# Nanobody substitutions against a ParB-like protein

The target is a ParB-like protein from Bradyrhizobium diazoefficiens, possibly a single domain of it.

Target sequence: MAQIGTFTRAEDGSYTGTIKTLLLNIKVRFLPTEPSDNEKAPDLRVMAGNVEIGAAWQRTSKENTVYHSVKLDDPSFPAPIYANLVAVDDGYALVWSR

Starting nanobody: QVQLQESGGGLVQSGGSLRLSCAASRNVIKRLTVGWYRQAPGNQRELVASIDSVGDTNYVDSVKGRFTISRDIAENTVYLQMNSLNPEDTAVYYCKGRVFWSGRFRDYWGKGTQVTVSS

This is the structural model for those sequences.
Amino acid sequence: MAQIGTFTRAEDGSYTGTIKTLLLNIKVRFLPTEPSDNEKAPDLRVMAGNVEIGAAWQRTSKENTVYHSVKLDDPSFPAPIYANLVAVDDGYALVWSR
Amino acid sequence: QVQLQESGGGLVQSGGSLRLSCAASRNVIKRLTVGWYRQAPGNQRELVASIDSVGDTNYVDSVKGRFTISRDIAENTVYLQMNSLNPEDTAVYYCKGRVFWSGRFRDYWGKGTQVTVSS
């Protein structure tokens, strides 16, 4: 697993930070979606500027901690990027997993 | 529309325990910051404990170690476990939910549930 981003969370439920990989160095915002009764609807939209590059779903771990399962998917990517947005000591980390 | 409903209040002996429940609408439970507040007669309503939308908790000093706030997303409920109760804990307990929706913060209050701790 590799950390590919660092984020801070605001009171409105949004996250702001950067994604940095070999090919990406971009500012990213995770924005709350409109509330929905659809259990499959994403909880966050992932934005790079005005471009929507993904979505995220709130999950609870076995240790009863909250994280987000993140899918990044843009036509410029050869395949979707999957990651977890997790709490760390001084903020949030985006951790890539295969 | 968010609706909050408390339950679990009642009469208990000093040293006893109660668990309060605050049921919330399913479509907002993941988004709510929920606080438990209490109000004794003649006093202002005061925060007791809170849990935010990612599960981080806070407590006032007078209840630390005795009260535990938790939530169950699947049951759409936030709990306040109150142990080692004393008569000074006697109050009406209210749950408050806060959510950011359509560009603004919105606050919702339950109706309250009475907790009475006898000597």
């Amino acid at each position: 697993m590799a950390q590919i981003g660092t984020f801070t969370r605001a009171e409105d439920g949004s996250y702001t930070g950067t994604i940095k990989t070999l090919l990406l160095n971009i500012k990213v915002r995770f924005l709350p979606t409109e509330p929905s009764d659809n259990e499959k609807a994403p909880d966050l939209r992932v934005m790079a500027g005005n471009v929507e590059i993904g979505a995220a779903w709130q999950r609870t771990s076995k240790e009863n901690t909250v994280y987000h399962s993140v899918k990044l998917d843009d036509p410029s990517f050869p395949a979707p990027i999957y990651a977890n947005l997790v709490a760390v000591d001084d903020g949030y980390a985006l951790v890539w997993s295969r | 529309q968010v609706q909050l409903q408390e339950s679990g209040g009642g009469l208990v002996q000093s040293g006893g325990s109660l668990r309060l429940s605050c049921a919330a609408s399913r479509n907002v439970i993941k988004r709510l910051t929920v606080g438990w507040y209490r109000q004794a007669p003649g006093n202002q309503r005061e925060l007791v404990a809170s849990i935010d939308s990612v599960g981080d908790t806070n407590y006032v000093d007078s209840v630390k170690g005795r009260f535990t706030i938790s939530r169950d997303i699947a049951e759409n409920t936030v709990y306040l476990q109150m142990n080692s109760l004393n008569p000074e804990d006697t109050a009406v307990y209210y749950c408050k939910g806060r959510v950011f929706w359509s560009g603004r913060f919105r606050d919702y209050w339950g109706k309250g549930t009475q907790v009475t701790v006898s000597s």

Numbering is sequential along each chain, rather than by an antibody scheme. All structures and outcomes here are computed, not measured, and may be mistaken.

The nanobody uses all three binding loops. CDR1 lies along the target's Thr33–Asp37 loop, with the binder's Lys30 forming a salt bridge to target Asp43. In CDR2, Asp52 and Ser53 engage the target's Arg9. In CDR3, Phe100 and Phe105 rest on the target's Asp12, and Trp101 on its Pro35.

Every substitution is made in the nanobody, and each variant is compared with the working design, the best so far.

## Asn27 to Ser

Problem: What does a smaller polar residue do in CDR1?

Solution: Predicted affinity rises. Asn27 rests against the target's Asp37, whereas Ser27 hydrogen-bonds to it through the binder's backbone, suggesting that the loop settles more favorably. This becomes the working design.

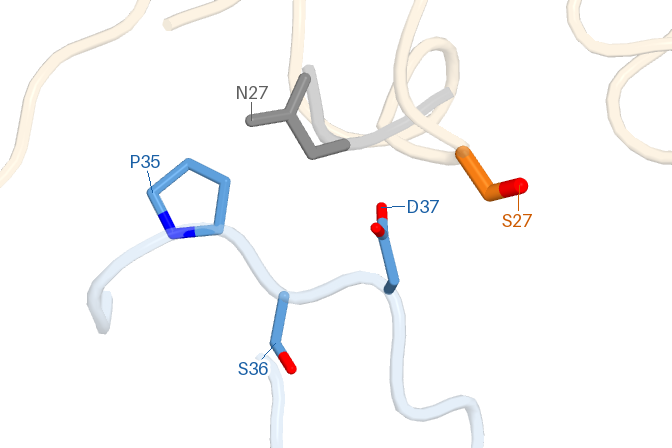
Asn27 to Ser beside target Pro35, Ser36 and Asp37, with the old side chain gray, the new one orange and the target's residues blue. Only one of the repeated predictions is pictured each time, with dashes for its possible hydrogen bonds; a bond that most other predictions lack is treated as absent in the text.

## Arg26 to Tyr, Val28 to Ile, Val54 to Ile

Problem: How do these substitutions in CDR1 and CDR2 fare?

Solution: The variant is predicted to bind worse. Both isoleucines keep the valines' partners, but Tyr26 cannot reproduce arginine's salt bridge with target Asp37. The binder's Arg31 also loses its bridge to target Asp43, so weaker charge pairing may be responsible.

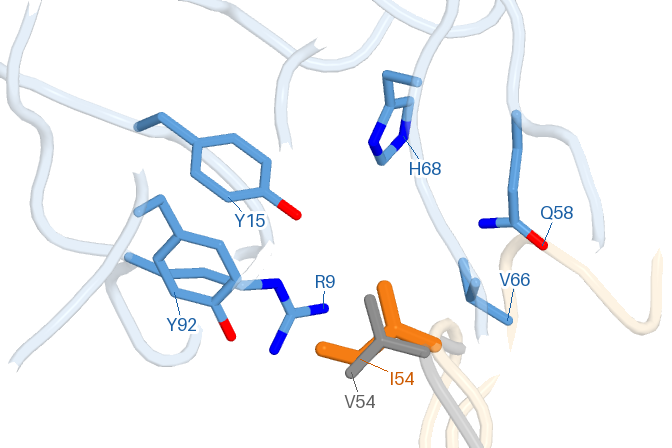
Val54 to Ile near target Arg9, Val66 and Tyr92.

## Lys30 to Ser, Ser53 to Trp, Phe100 to Tyr

Problem: What follows from changing all three loops?

Solution: Predicted affinity falls sharply, and no reliable binding arrangement emerges. Serine cannot replace Lys30's salt bridge to target Asp43, and tryptophan may crowd target Arg9, Ser53's hydrogen-bond partner. The individual effects cannot be separated.

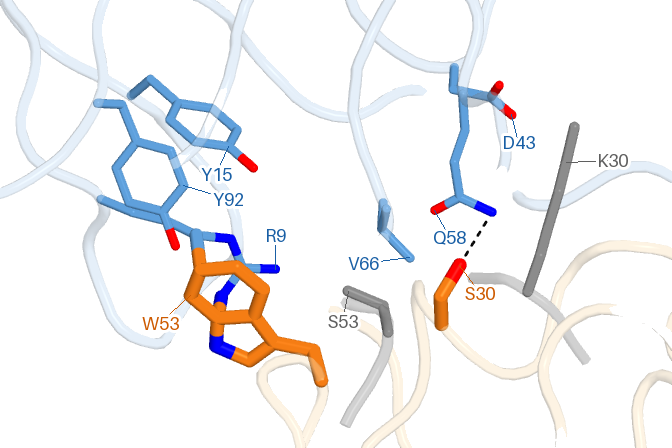
Ser53 to Trp and Lys30 to Ser, with target Arg9, Asp43 and Gln58.

## Ser27 to Asp, Val54 to Ile

Problem: What do an acid in CDR1 and a larger branched residue in CDR2 do?

Solution: They are expected to reduce affinity. Ile54 additionally reaches target Tyr92, but Asp27 lacks the backbone hydrogen bond to target Asp37 and puts two negative charges together, a plausible cost.

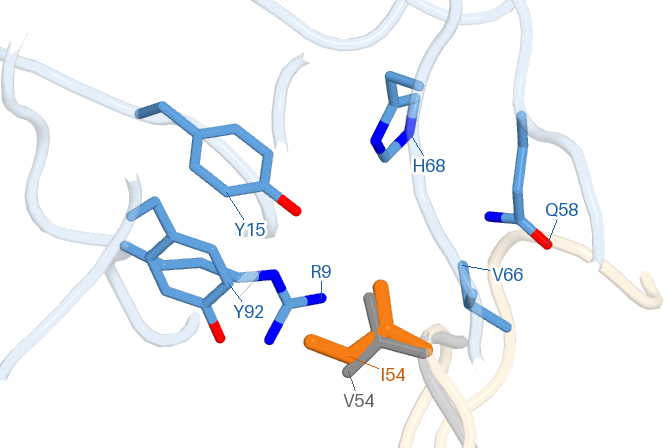
Val54 to Ile among target Arg9, Val66 and Tyr92.

## Val28 to Met

Problem: How does a longer hydrophobic side chain fare in CDR1?

Solution: The predicted effect is negative. Methionine touches target Pro35 just as valine does, but the binder's Arg31 loses its salt bridge to target Asp43. Compact valine may position the loop better.

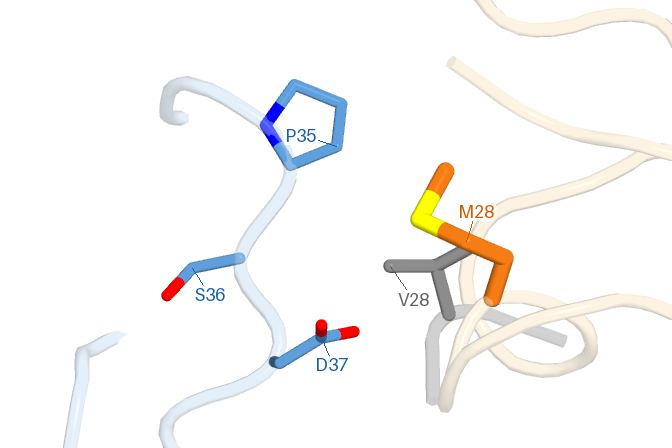
Val28 to Met beside target Pro35, Ser36 and Asp37.

## Ser53 to Gly, Phe100 to Leu

Problem: What happens with smaller residues in CDR2 and CDR3?

Solution: The variant is predicted to bind far worse, and its placement is uncertain. Glycine lacks serine's hydroxyl for bonding to target Arg9, while leucine removes the ring lying on target Asp12. Either could matter.

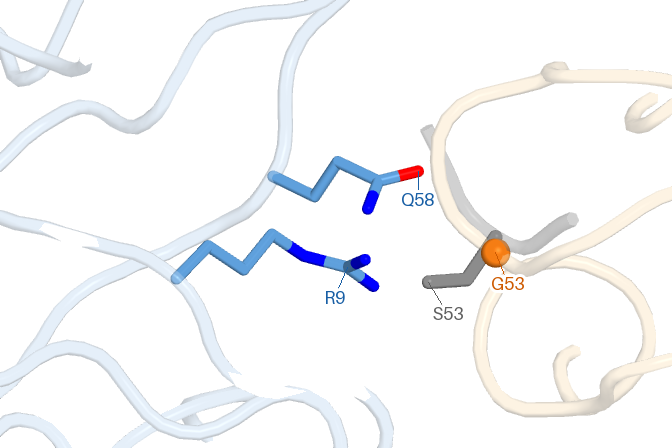
Ser53 to Gly near target Arg9 and Gln58.

## Phe100 to Lys, Trp101 to Asn

Problem: How do polar replacements for two CDR3 aromatics fare?

Solution: They are predicted to weaken binding greatly, leaving no dependable model of the complex. The original rings cover the target's Asp12 and Thr33–Pro35, broad contact that lysine and asparagine probably cannot supply.

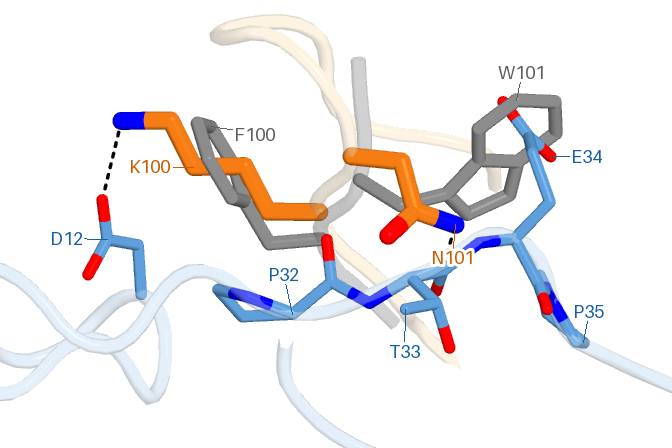
Phe100 to Lys and Trp101 to Asn, with target Asp12 and Pro32–Pro35.

## Phe100 to Ile, Phe105 to Tyr

Problem: What comes of replacing both CDR3 phenylalanines?

Solution: Predicted affinity is about unchanged. Ile100 still touches target Asp12, so a ring seems dispensable there. Tyr105 loses steady contact with that residue, and some CDR1 contacts disappear, without apparent cost. The working design stays.

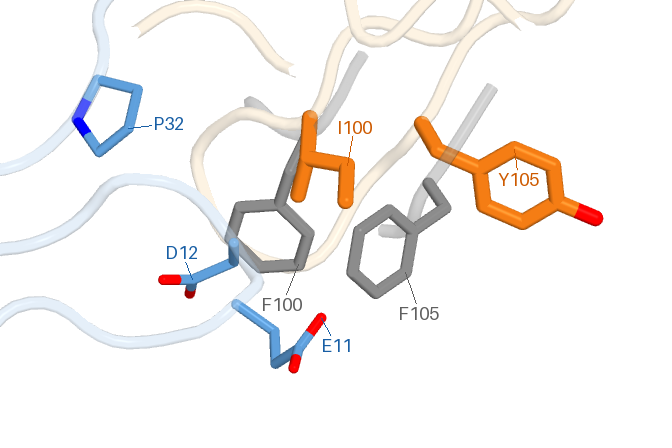
Phe100 to Ile and Phe105 to Tyr near target Glu11 and Asp12.

## Gly55 to Leu, Trp101 to Tyr

Problem: What do an added CDR2 side chain and a different CDR3 ring do?

Solution: The pair is expected to enhance affinity. Gly55 makes no lasting contact, whereas leucine reaches the target's Asn64 and Val66. Tyrosine preserves tryptophan's coverage of target Thr33–Pro35. The added packing is a plausible cause, though neither substitution is tested alone. Both enter the working design.

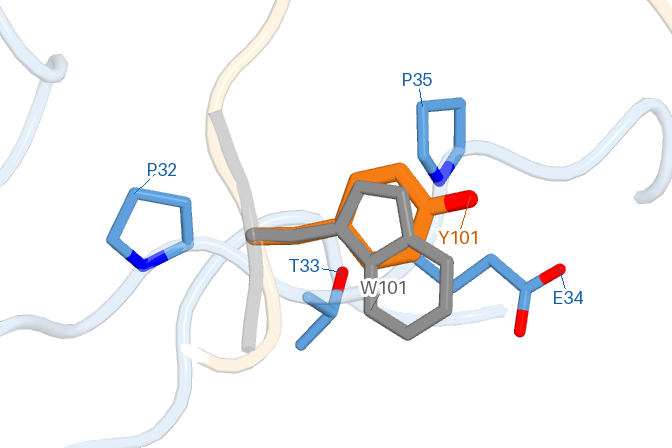
Trp101 to Tyr against target Pro32–Pro35.

## Phe100 to Leu, Tyr101 to Thr

Problem: How does CDR3 respond to these smaller side chains?

Solution: Predicted affinity falls steeply. Leu100 maintains contact with target Asp12, but Thr101 only grazes target Glu34 and Pro35. Threonine is probably too short to cover the loop as tyrosine does.

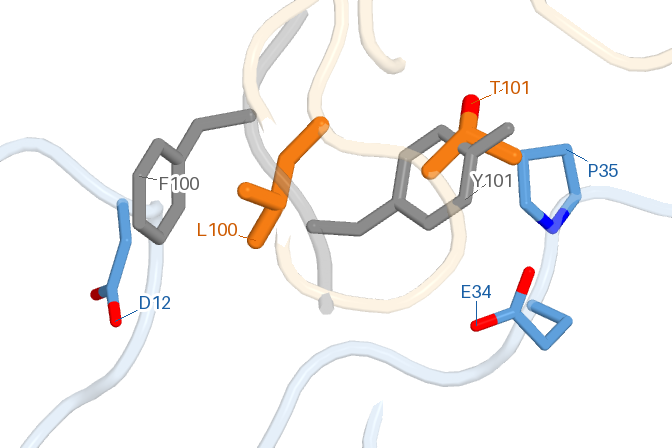
Tyr101 to Thr and Phe100 to Leu near target Asp12, Glu34 and Pro35, with the old binder laid onto the new pose.

## Ser27 to Leu, Tyr101 to Lys

Problem: What do leucine in CDR1 and lysine in CDR3 bring?

Solution: The variant is predicted to bind worse. Leu27 spreads over target Pro35–Asp37 but gives up the backbone hydrogen bond. Lys101 scarcely meets target Glu34, so its opposite charge seems a poor substitute for the ring's packing.

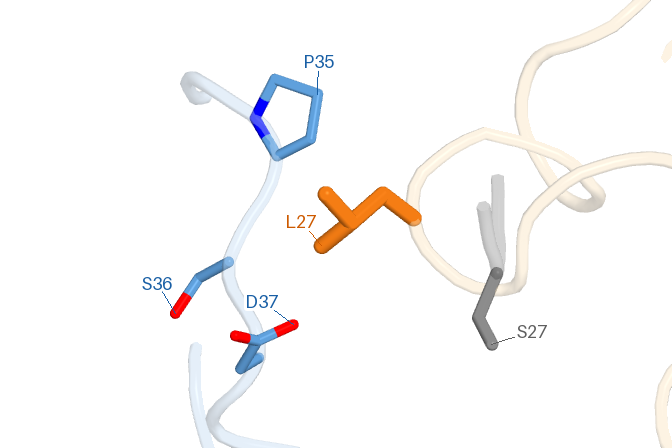
Ser27 to Leu beside target Pro35–Asp37, with the old binder laid onto the new pose.

## Lys30 to Arg, Tyr101 to Glu

Problem: What is the effect of these charged replacements in CDR1 and CDR3?

Solution: The predicted effect is strongly negative. Arg30 preserves the salt bridge to target Asp43. Glu101 is the likelier culprit, since it replaces a ring with a negative charge close to the target's own Glu34.

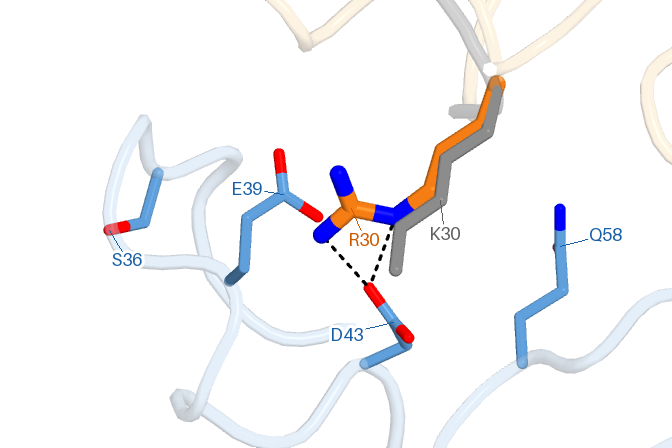
Lys30 to Arg near target Asp43 and Gln58.

## Arg31 to Thr, Asp52 to Glu

Problem: What happens when a CDR1 base is replaced and a CDR2 acid lengthened?

Solution: Predicted affinity falls a long way, and the binder cannot be placed with confidence. Arg31 hydrogen-bonds to target Thr33 and pairs with target Asp43, a span threonine is unlikely to manage. Glutamate may also fit target Arg9 less well than Asp52 does.

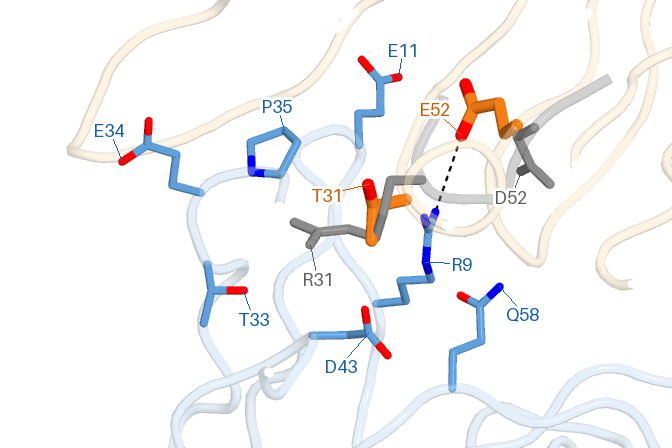
Arg31 to Thr and Asp52 to Glu, with target Arg9, Thr33 and Asp43.

## Val28 to Asn, Lys30 to Gln

Problem: How do two neutral amides fare in CDR1?

Solution: They are expected to reduce affinity greatly, and the binding mode is unresolved. Asparagine is more polar than the valine against target Pro35 and Ser36, and glutamine lacks lysine's charge for target Asp43. Both may contribute.

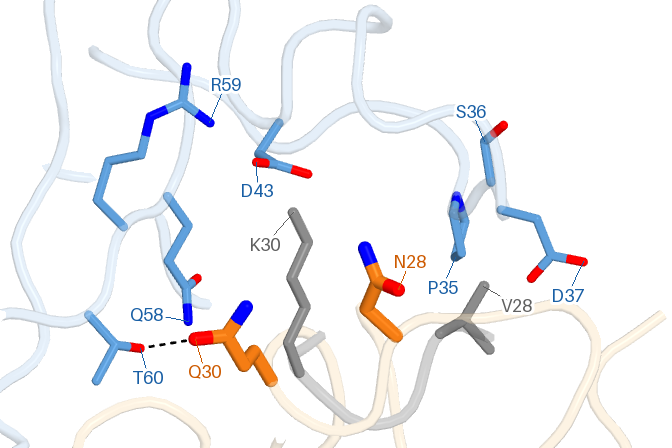
Val28 to Asn and Lys30 to Gln near target Pro35, Asp43 and Gln58.

## Ser27 to Asn, Asp56 to Asn, Phe105 to Trp

Problem: What results from this substitution in each loop?

Solution: The combination is predicted to strengthen binding. Trp105 extends phenylalanine's contact with target Asp12 to target Glu11, which may help. The restored Asn27 now keeps the backbone hydrogen bond to target Asp37, so that bond does not require serine. Position 56 makes no steady contact either way. All three enter the working design.

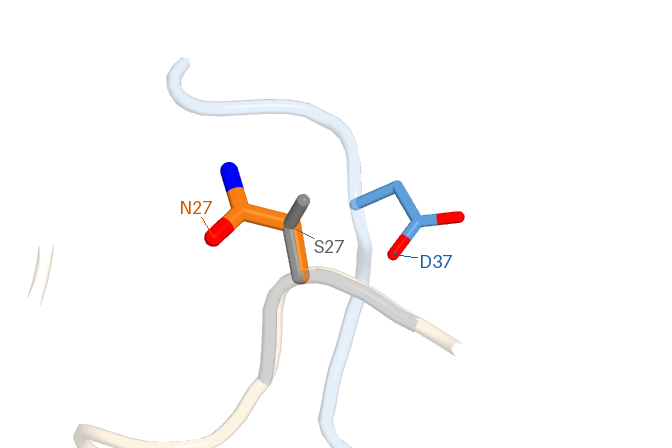
Ser27 to Asn beside target Asp37.

## Val99 to Gly

Problem: What does removing this CDR3 side chain do?

Solution: The variant is predicted to bind much worse. Val99's contact with target Pro35 vanishes, as does the salt bridge between binder Asp52 and target Arg9. Valine may therefore brace the wider interface as well as pack against proline.

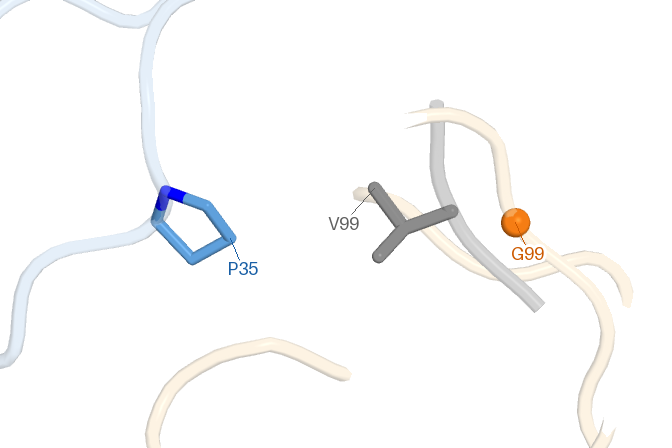
Val99 to Gly beside target Pro35.

## The final design and what the predictions favor

The best design carries Gly55 to Leu, Asp56 to Asn, Trp101 to Tyr and Phe105 to Trp, with position 27 back at asparagine. It is predicted to bind far better than the start, with a confidently modelled interface.

Final nanobody: QVQLQESGGGLVQSGGSLRLSCAASRNVIKRLTVGWYRQAPGNQRELVASIDSVLNTNYVDSVKGRFTISRDIAENTVYLQMNSLNPEDTAVYYCKGRVFYSGRWRDYWGKGTQVTVSS

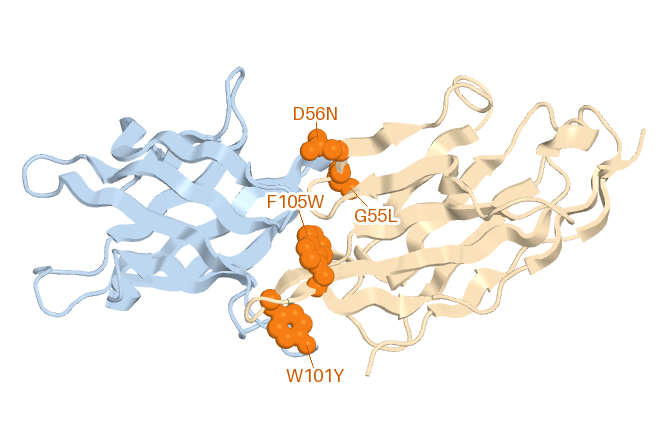
The final complex, with the target pale blue, the binder pale orange and side chains that differ from the start as orange spheres.

The predictions favor surrounding the target's Pro35 loop with valines at binder positions 28 and 99 and an aromatic ring at 101. They favor positive side chains at binder positions 26, 30 and 31 for target Asp37 and Asp43, and a backbone hydrogen bond from a small neutral residue at 27.

The target's Arg9 is well served by the binder's Asp52 and Ser53, and its Val66 by the binder's Val54 and Leu55. Bulky hydrophobic residues at binder positions 100 and 105 cover target Glu11 and Asp12.

The predictions argue against acids at binder positions 27 and 101, loss of the ring at 101, and removal of the charges at 30 and 31, though these lessons come from combined substitutions. The evidence against methionine at 28 and glycine at 99 is more direct, since each is tested alone.